# Mutating an antibody Fv against an immunity protein 35 domain

The target surface that the binder covers mixes two kinds of chemistry. Short helical segments and the loops beside them display tyrosine, leucine, methionine and isoleucine side chains, while several acidic residues lie in the loops. This surface belongs to an immunity protein 35 domain-containing protein from Actinomycetes, and the binder is an antibody Fv. Every structure and binding outcome described here is computed, not measured.

Target sequence: MLDMAEATRLARQFLDQEVSHEGMTFALVEGERTRVGTAYYFDCQSVAYLRTGDLRDMAIGTGYLRVDGETGECRMLGATESARLDLF

Starting binder: VH: EVQLVQSGAEVKKPGESLKISCKGSGYNFKNFFIGWVRQMPGKGLEWMGYIYPKNSITRYSEKFKVQVTISADKSISTAYLQWSSLKASDTAMYYCARLNRFGGLLIGFDVWGQGTLVTVSS VL: DIVMTQTPLSLSVTPGQPASISCRSSQSLLDSNGNNGLHWYLQKPGQSPQLLIYEASNRASGVPDRFSGSGSGTDFTLKISRVEAEDVGVYYCMQSGSLPFTFGQGTKVEIK

Predicted starting complex, target first:
């Protein structure tokens, strides 16, 4: 079972390697992380918005990043699933 | 019903502090920007800034950046506008408004609070 | 800052007649997706502003179809096909194409 620090490290790595691209880079929103059962959830947003605060830089349609606490598997949830969870 | 309800009118003296509130209901408050708009007596509308309550990231119009603080408490669906030291020139009506987006479009300020009249005089 | 210029600043209209309000921006409001960051609000006497038109031409929910918006780039128009007594108030355009958001000066519409 991963702890939060390990899950956070995997989440950042996943965002950098699998989600971010030349058109838009993503980062974890500081302080927006939690565990539900055996899974860890993180809120994410474009680096541009986090730096500028300009709503025009904000990514839309993105959901939470989920890290499986037993396997370390990462996946991005859709916006609809994330809204139903309403974690943050 | 989507609503923004603001705190009541204030009569203050120069140099006093003030914090006014804007409480949202009928929607998921933290997921929408809240803007603050000033209307001086007999004048037009001026955008002061906005906040995204989920993460508290703010942007200000440069004119207001050092004059006010915009904040939010998402746990109670409330945004705030605050002065550390009021001036007579701060006398105005202050509105909060929800900034909406849908389908890649900016809807704009689709829901407005009723306004908070702030009067600052010696 | 983008300057928004409204003309006229005041209108006196006979009931049932059309009205037209112009809004010009100092920079283009057209984004890379073909949308214009231009919105229209009405502030009726003693009330908060209300959204009429968003993104130049889209009517907000509950807004009568006698209101229409048009234009692109720097030049925008709000039209009221038949002015009614409930339409009196001050009309503002607002741009969201650049921060800070800025409003026009307002156009006061009155009934003769």
């Amino acid at each position: 079972m991963l702890d939060m620090a390990e899950a956070t490290r995997l989440a950042r790595q996943f965002l950098d390697q699998e989600v971010s691209h030349e058109g838009m880079t993503f980062a974890l929103v500081e302080g927006e992380r939690t565990r539900v059962g055996t899974a860890y959830y993180f809120d994410c947003q474009s680096v541009a918005y986090l730096r500028t605060g300009d709503l025009r830089d904000m990514a839309i349609g993105t959901g939470y990043l989920r890290v499986d606490g037993e396997t370390g598997e990462c996946r991005m949830l859709g916006a609809t699933e994330s809204a139903r969870l309403d974690l943050f | 019903e989507v609503q923004l309800v603001q705190s009541g009118a204030e009569v203050k003296k120069p140099g006093e502090s003030l914090k006014i509130s804007c409480k949202g209901s009928g929607y998921n408050f933290k997921n929408f920007f809240i803007g603050w708009v000033r209307q001086m007596p007999g004048k037009g509308l001026e955008w002061m800034g906005y906040i995204y309550p989920k993460n508290s990231i703010t942007r200000y119009s440069e004119k207001f950046k050092v004059q006010v603080t915009i904040s939010a408490d998402k746990s109670i669906s409330t945004a705030y506008l605050q002065w550390s030291s009021l001036k007579a020139s701060d006398t105005a009506m202050y509105y909060c408004a929800r900034l909406n987006r849908f389908g890649g479009l900016l809807i704009g300020f689709d829901v407005w609070g009723q306004g908070t009249l702030v009067t600052v005089s010696s | 800052d983008i300057v928004m210029t409204q003309t006229p600043l005041s209108l006196s209209v006979t009931p049932g007649q059309p009205a037209s309000i112009s809004c010009r921006s100092s920079q283009s409001l057209l984004d890379s997706n073909g949308n214009n960051g231009l919105h229209w609000y009405l502030q009726k006497p003693g009330q908060s502003p209300q959204l009429l038109i968003y993104e130049a031409s889209n009517r907000a929910s509950g807004v009568p179809d006698r209101f229409s918006g048009s234009g692109s780039g720097t030049d925008f128009t709000l039209k009221i096909s038949r002015v009614e007594a409930e339409d009196v108030g001050v009309y503002y355009c607002m741009q969201s194409g650049s921060l800070p958001f800025t409003f026009g000066q307002g156009t006061k519409v009155e009934i003769k």

Binder residues carry the prefix HC for the heavy chain or LC for the light chain. Numbering runs sequentially along each chain and follows no antibody scheme. Each variant is made from, and compared with, the current lead, which at first is the starting binder.

## HC F33I and HC R101Y

HC F33, in CDR-H1, rests against target Y49, L55 and M58, while HC R101, in CDR-H3, only grazes target L55, M58 and I60. They become isoleucine and tyrosine, respectively. Due to these mutations, the predicted interaction is severely undermined.

The variant has no reliable binding pose, so its contacts cannot be read. Losing the phenylalanine ring may loosen the hydrophobic interface, but the two mutations cannot be separated here.

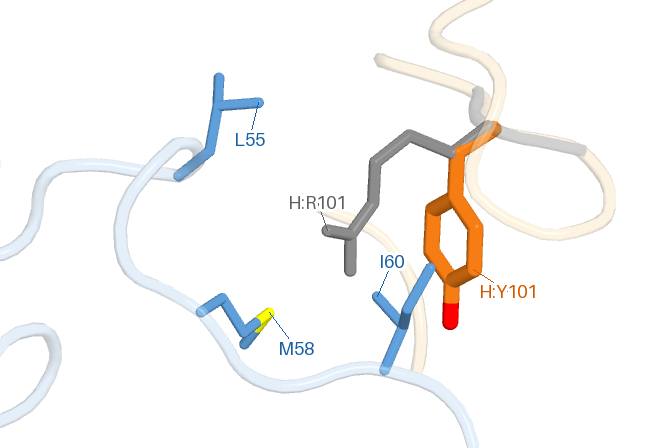
HC R101Y overlaid on the earlier pose near target L55, M58 and I60, with the old side chain gray, the new one orange and target residues blue. In every panel, a dashed line is a polar contact in that particular model; only those that persist from model to model count as bonds in the text.

## HC K54R

In CDR-H2, HC K54 forms a salt bridge with target D43 and leans on target F88. The binder with HC K54R is expected to bind more avidly than the current lead.

Arginine keeps both contacts. Its flat guanidinium group may pair better with the carboxylate than lysine's amine does. This variant becomes the current lead.

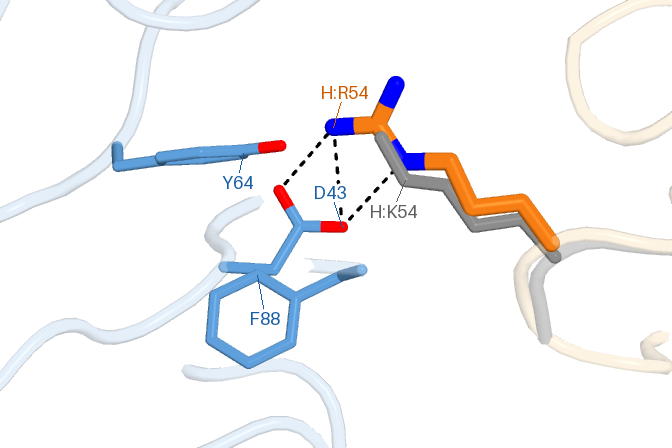
HC K54R beside target D43, Y64 and F88.

## LC F101Q

LC F101, in CDR-L3, lies against target L55. Placing glutamine here is predicted to weaken binding greatly.

No dependable pose emerges. A polar amide is probably a poor substitute for a ring beside leucine, and it might also disturb how the two antibody chains meet.

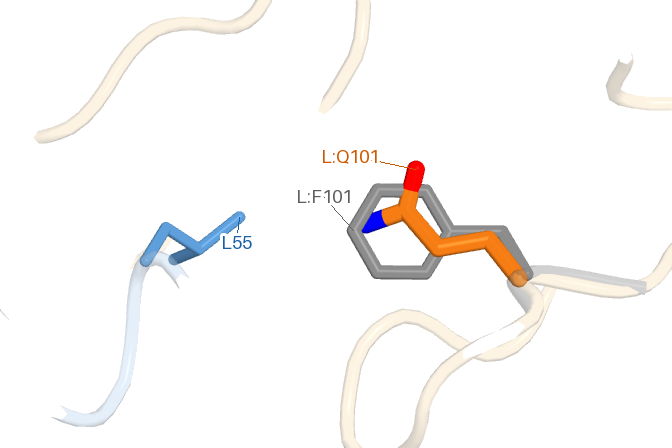
LC F101Q overlaid on the earlier pose beside target L55.

## HC R101Y

In the current lead, HC R101 contacts target I60, and this time tyrosine is introduced alone. The expected effect on affinity is strongly detrimental.

The binder cannot be placed with confidence. This mutation is therefore enough to harm the prediction in this background, although there are no contacts to show why.

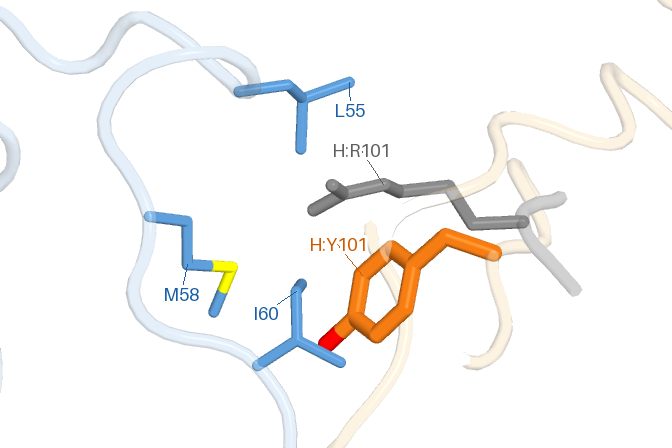
HC R101Y near target L55, M58 and I60.

## HC R101D

The same arginine beside target I60 now becomes aspartate, which shortens the side chain and reverses its charge. The predicted outcome is a large loss of affinity.

Again the pose is uncertain. A short carboxylate plausibly covers little of the hydrophobic surface and is costly to strip of water. The current lead still carries only HC K54R.

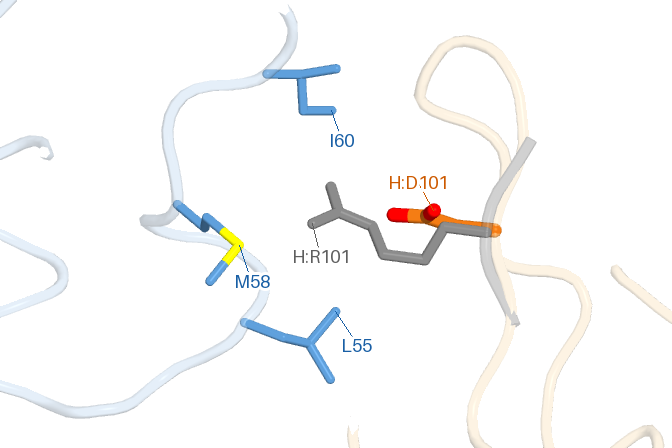
HC R101D overlaid on the earlier pose near target L55, M58 and I60.

## HC N55D and HC R101Y

HC N55, in CDR-H2, makes only glancing contact with target V29, E32 and Y49. It becomes aspartate, while HC R101, against target I60, becomes tyrosine. For the modelled complex, this pair is an affinity-enhancing change.

HC D55 hydrogen-bonds to target Y49 and sits against it, and HC Y101 covers target L55 and I60. Target L55 also gains contact with HC L99 and loses it with LC F101. Since the tyrosine alone fares badly, the aspartate appears to make the difference, perhaps by anchoring a pose in which the ring fits. Both mutations are carried forward.

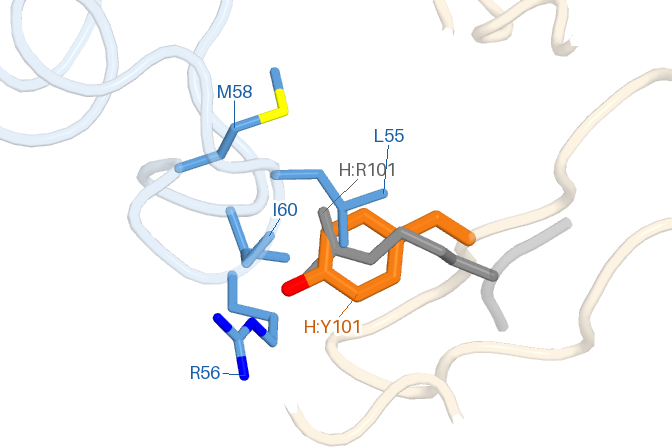
HC R101Y among target L55, R56, M58 and I60.

## HC L106I

HC L106, in CDR-H3, touches target L55. Isoleucine has the same size but branches closer to the backbone. With this mutation, the computed interaction is reinforced.

HC I106 keeps target L55 and also reaches target R56, which suggests a better fit of shape without any change in polarity. The mutation joins the current lead.

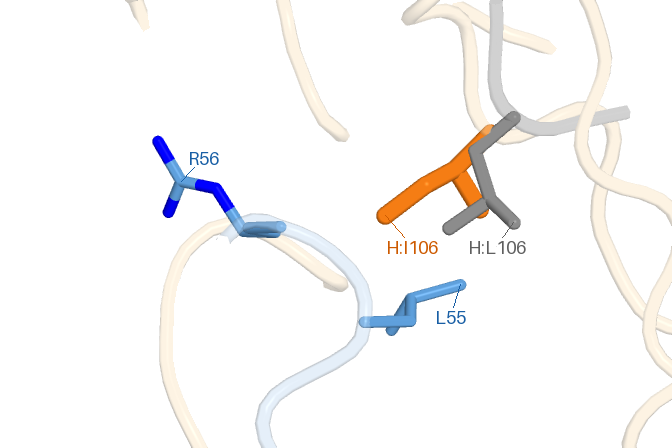
HC L106I beside target L55 and R56.

## HC Y101D and LC S98A

HC Y101 now hydrogen-bonds to the backbone of target L55, as well as covering target L55 and I60. LC S98, in CDR-L3, just brushes target R56. The binder with HC Y101D and LC S98A is predicted to bind far less avidly than the current lead.

HC D101 scarcely reaches target L55, and LC A98 has no stable target contact. HC N28 and HC K30 also lose their bonds to target D86. Removing the ring seems the likelier cause, given the earlier aspartate result, but this variant does not isolate it.

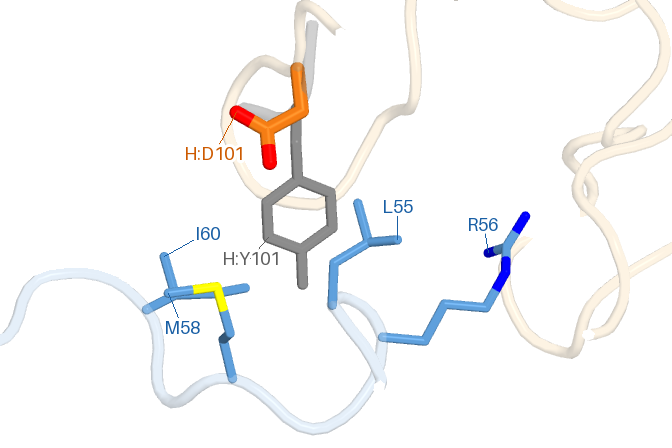
HC Y101D near target L55, R56, M58 and I60.

## HC F33V

HC F33 still spans target Y49, L55 and M58. Shrinking it to valine sharply weakens predicted binding.

No trustworthy pose is found. Valine is hydrophobic but probably too short to bridge these side chains as the ring does.

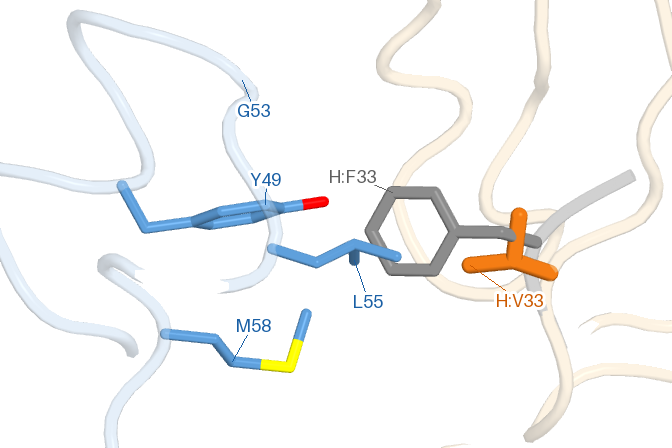
HC F33V near target Y49, G53, L55 and M58.

## HC K30Y

HC K30, in CDR-H1, forms a salt bridge with target D86 and lies along target F88. The computed effect of tyrosine on affinity is detrimental.

HC Y30 retains the contact with target F88, but the salt bridge disappears, as does the hydrogen bond from HC N28 to target D86. New hydrogen bonds link HC R54 to the backbone of target T62, and the backbone of LC S96 to target R56. They apparently do not repay the lost charge pairing.

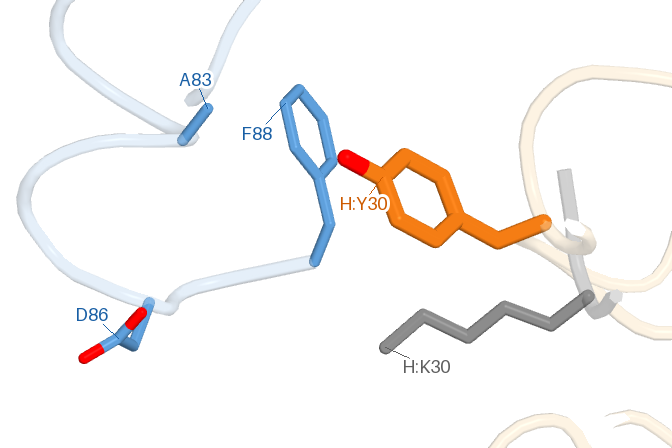
HC K30Y beside target A83, D86 and F88.

## HC D55N

HC D55, which touches and hydrogen-bonds to target Y49, reverts to asparagine. The prediction is a steep loss of affinity.

HC N55 merely skims target V29 and Y49. The two side chains are nearly the same size, so the likely difference is that a charged carboxylate accepts the tyrosine's hydrogen bond more strongly than an amide does. This reversion isolates the value of aspartate, at least with HC Y101 present.

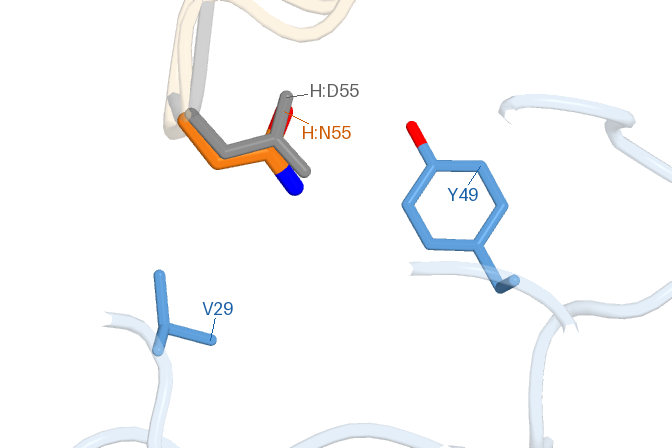
HC D55N beside target V29 and Y49.

## HC I106R

HC I106, nestled against target L55 and R56, becomes arginine. In the modelled complex, this is an affinity-reducing change.

HC R106 holds no consistent contact with the target. HC Y101 loses target I60, although LC F101 regains target L55. A long cation probably suits neither the leucine nor the like-charged arginine it would face.

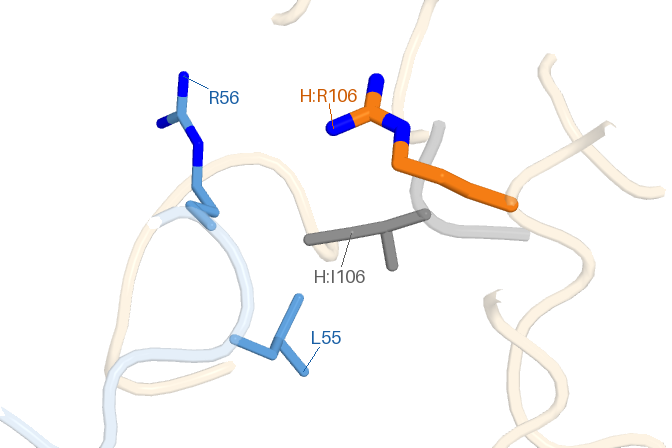
HC I106R near target L55 and R56.

## HC R54K

HC R54, salt-bridged to target D43, returns to lysine. Due to this reversion, the predicted interaction is undermined.

HC K54 touches target F88 but forms no salt bridge in this background. The contacts of HC N28 with target D86 and of HC Y101 with target I60 are also lost. The result agrees with the forward mutation and suggests that arginine holds target D43 more reliably.

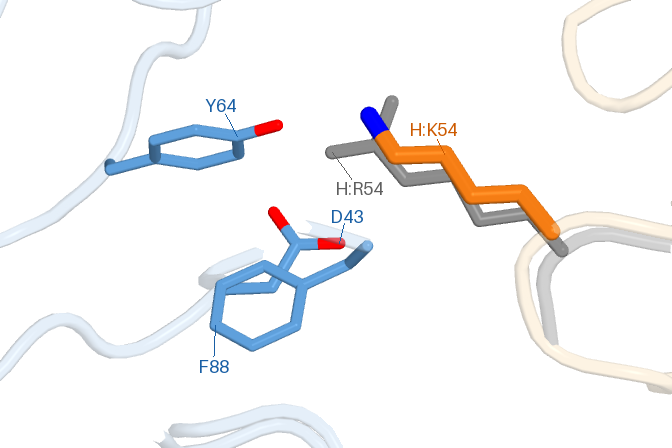
HC R54K beside target D43, Y64 and F88.

## HC I57T

HC I57, in CDR-H2, sits on the helical target residues Y49 and L50. The binder with threonine here is expected to bind much less avidly than the current lead.

HC T57 touches target Y49 and G53 but no longer target L50. Threonine keeps the branched shape while being shorter and more polar, so reduced hydrophobic burial is the likely cost.

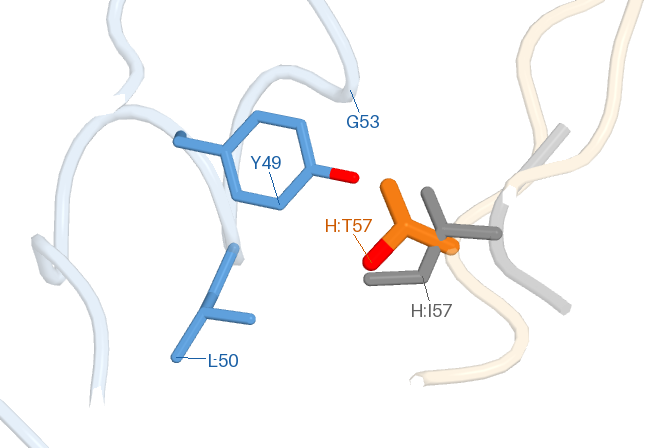
HC I57T beside target Y49, L50 and G53.

## HC R54Y

HC R54, the charged partner of target D43, is next exchanged for tyrosine. This mutation is computed to weaken binding greatly.

HC Y54 hydrogen-bonds to target D43 and presses against both it and target F88. The position remains well in contact, which suggests that a neutral hydrogen bond and a ring cannot stand in for the salt bridge.

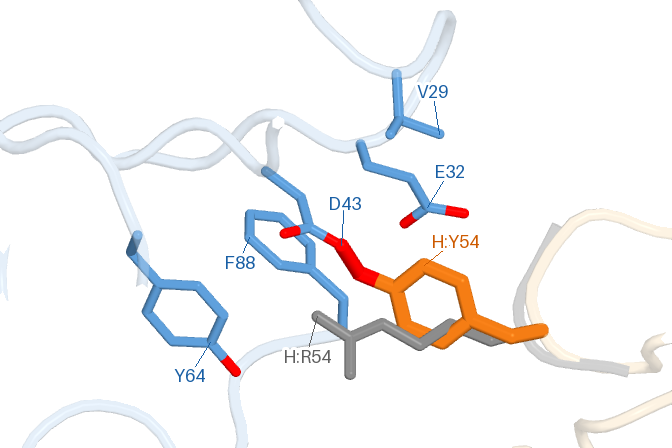
HC R54Y among target V29, E32, D43, Y64 and F88.

## HC K30V

HC K30, paired with target D86 and touching target F88, becomes valine. The predicted effect on affinity is severely detrimental.

HC V30 keeps only the contact with target F88. HC N28 again lets go of target D86, and HC Y101 loses target I60. Both valine and tyrosine preserve the nonpolar contact yet fall behind, pointing to lysine's charge as the feature that matters.

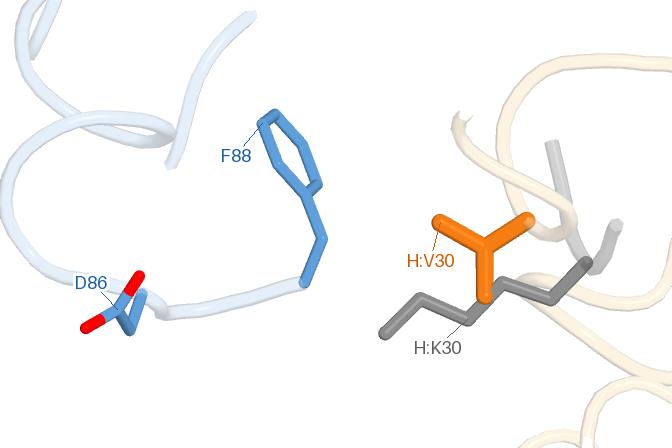
HC K30V beside target D86 and F88.

## HC F33L

The ring of HC F33, against target Y49, L55 and M58, gives way to leucine, a large aliphatic side chain. The expected outcome is a major loss of affinity.

As with valine, no convincing pose results. Hydrophobicity alone seems insufficient, and the site probably needs the reach and flat face of the ring.

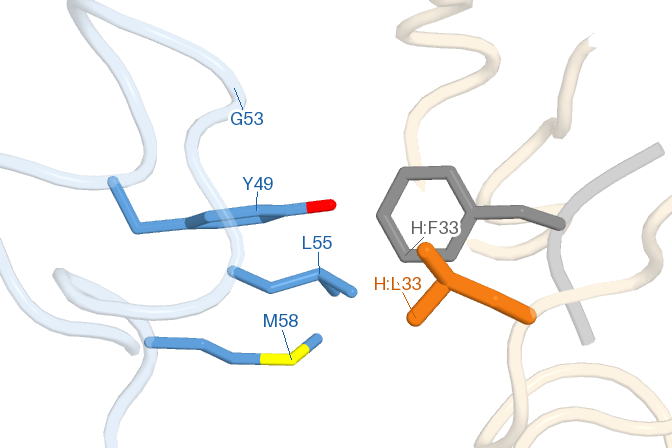
HC F33L near target Y49, G53, L55 and M58.

## The design with HC K54R, N55D, R101Y and L106I

The best design overall carries these four heavy-chain mutations and an unchanged light chain. It is predicted to bind far better than the starting binder, with moderate confidence in the modelled interface.

Final binder: VH: EVQLVQSGAEVKKPGESLKISCKGSGYNFKNFFIGWVRQMPGKGLEWMGYIYPRDSITRYSEKFKVQVTISADKSISTAYLQWSSLKASDTAMYYCARLNYFGGLIIGFDVWGQGTLVTVSS VL: DIVMTQTPLSLSVTPGQPASISCRSSQSLLDSNGNNGLHWYLQKPGQSPQLLIYEASNRASGVPDRFSGSGSGTDFTLKISRVEAEDVGVYYCMQSGSLPFTFGQGTKVEIK

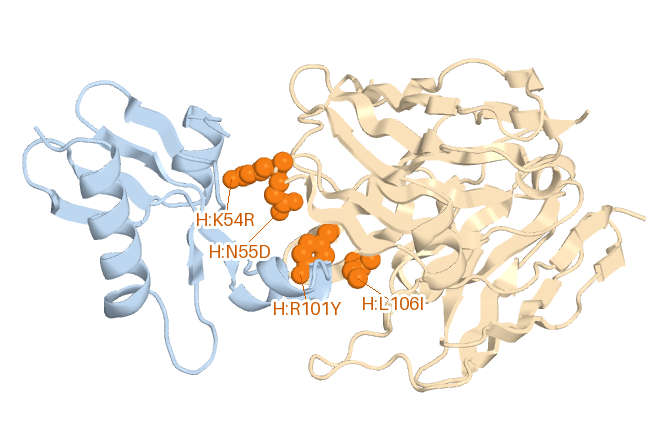
The whole final complex, with the target pale blue, the binder pale orange and the side chains that differ from the start as orange spheres.

## What this target wants from a binder

The predictions favor close-fitting nonpolar cover over target Y49, L50, L55, M58 and I60. Phenylalanine is preferred at HC 33, and isoleucine at HC 57 and HC 106. Tyrosine at HC 101 adds ring contacts and a hydrogen bond to the target backbone, but it succeeds only alongside aspartate at HC 55, the partner of target Y49. Whether tyrosine improves on arginine once that aspartate is present remains untested.

At the acidic loops, the predictions favor positive charges: arginine at HC 54 for target D43, and lysine at HC 30 for target D86. Other modelled polar contacts come from HC N28, HC Y50, HC R59, HC K74 and LC G97, though no mutation probes them.

The changes to avoid, on this computed evidence, are smaller aliphatic residues at HC 33, neutral replacements at HC 30, HC 54 or HC 55, and polar or charged groups facing the hydrophobic patch, as with HC T57, HC D101, HC R106 and LC Q101.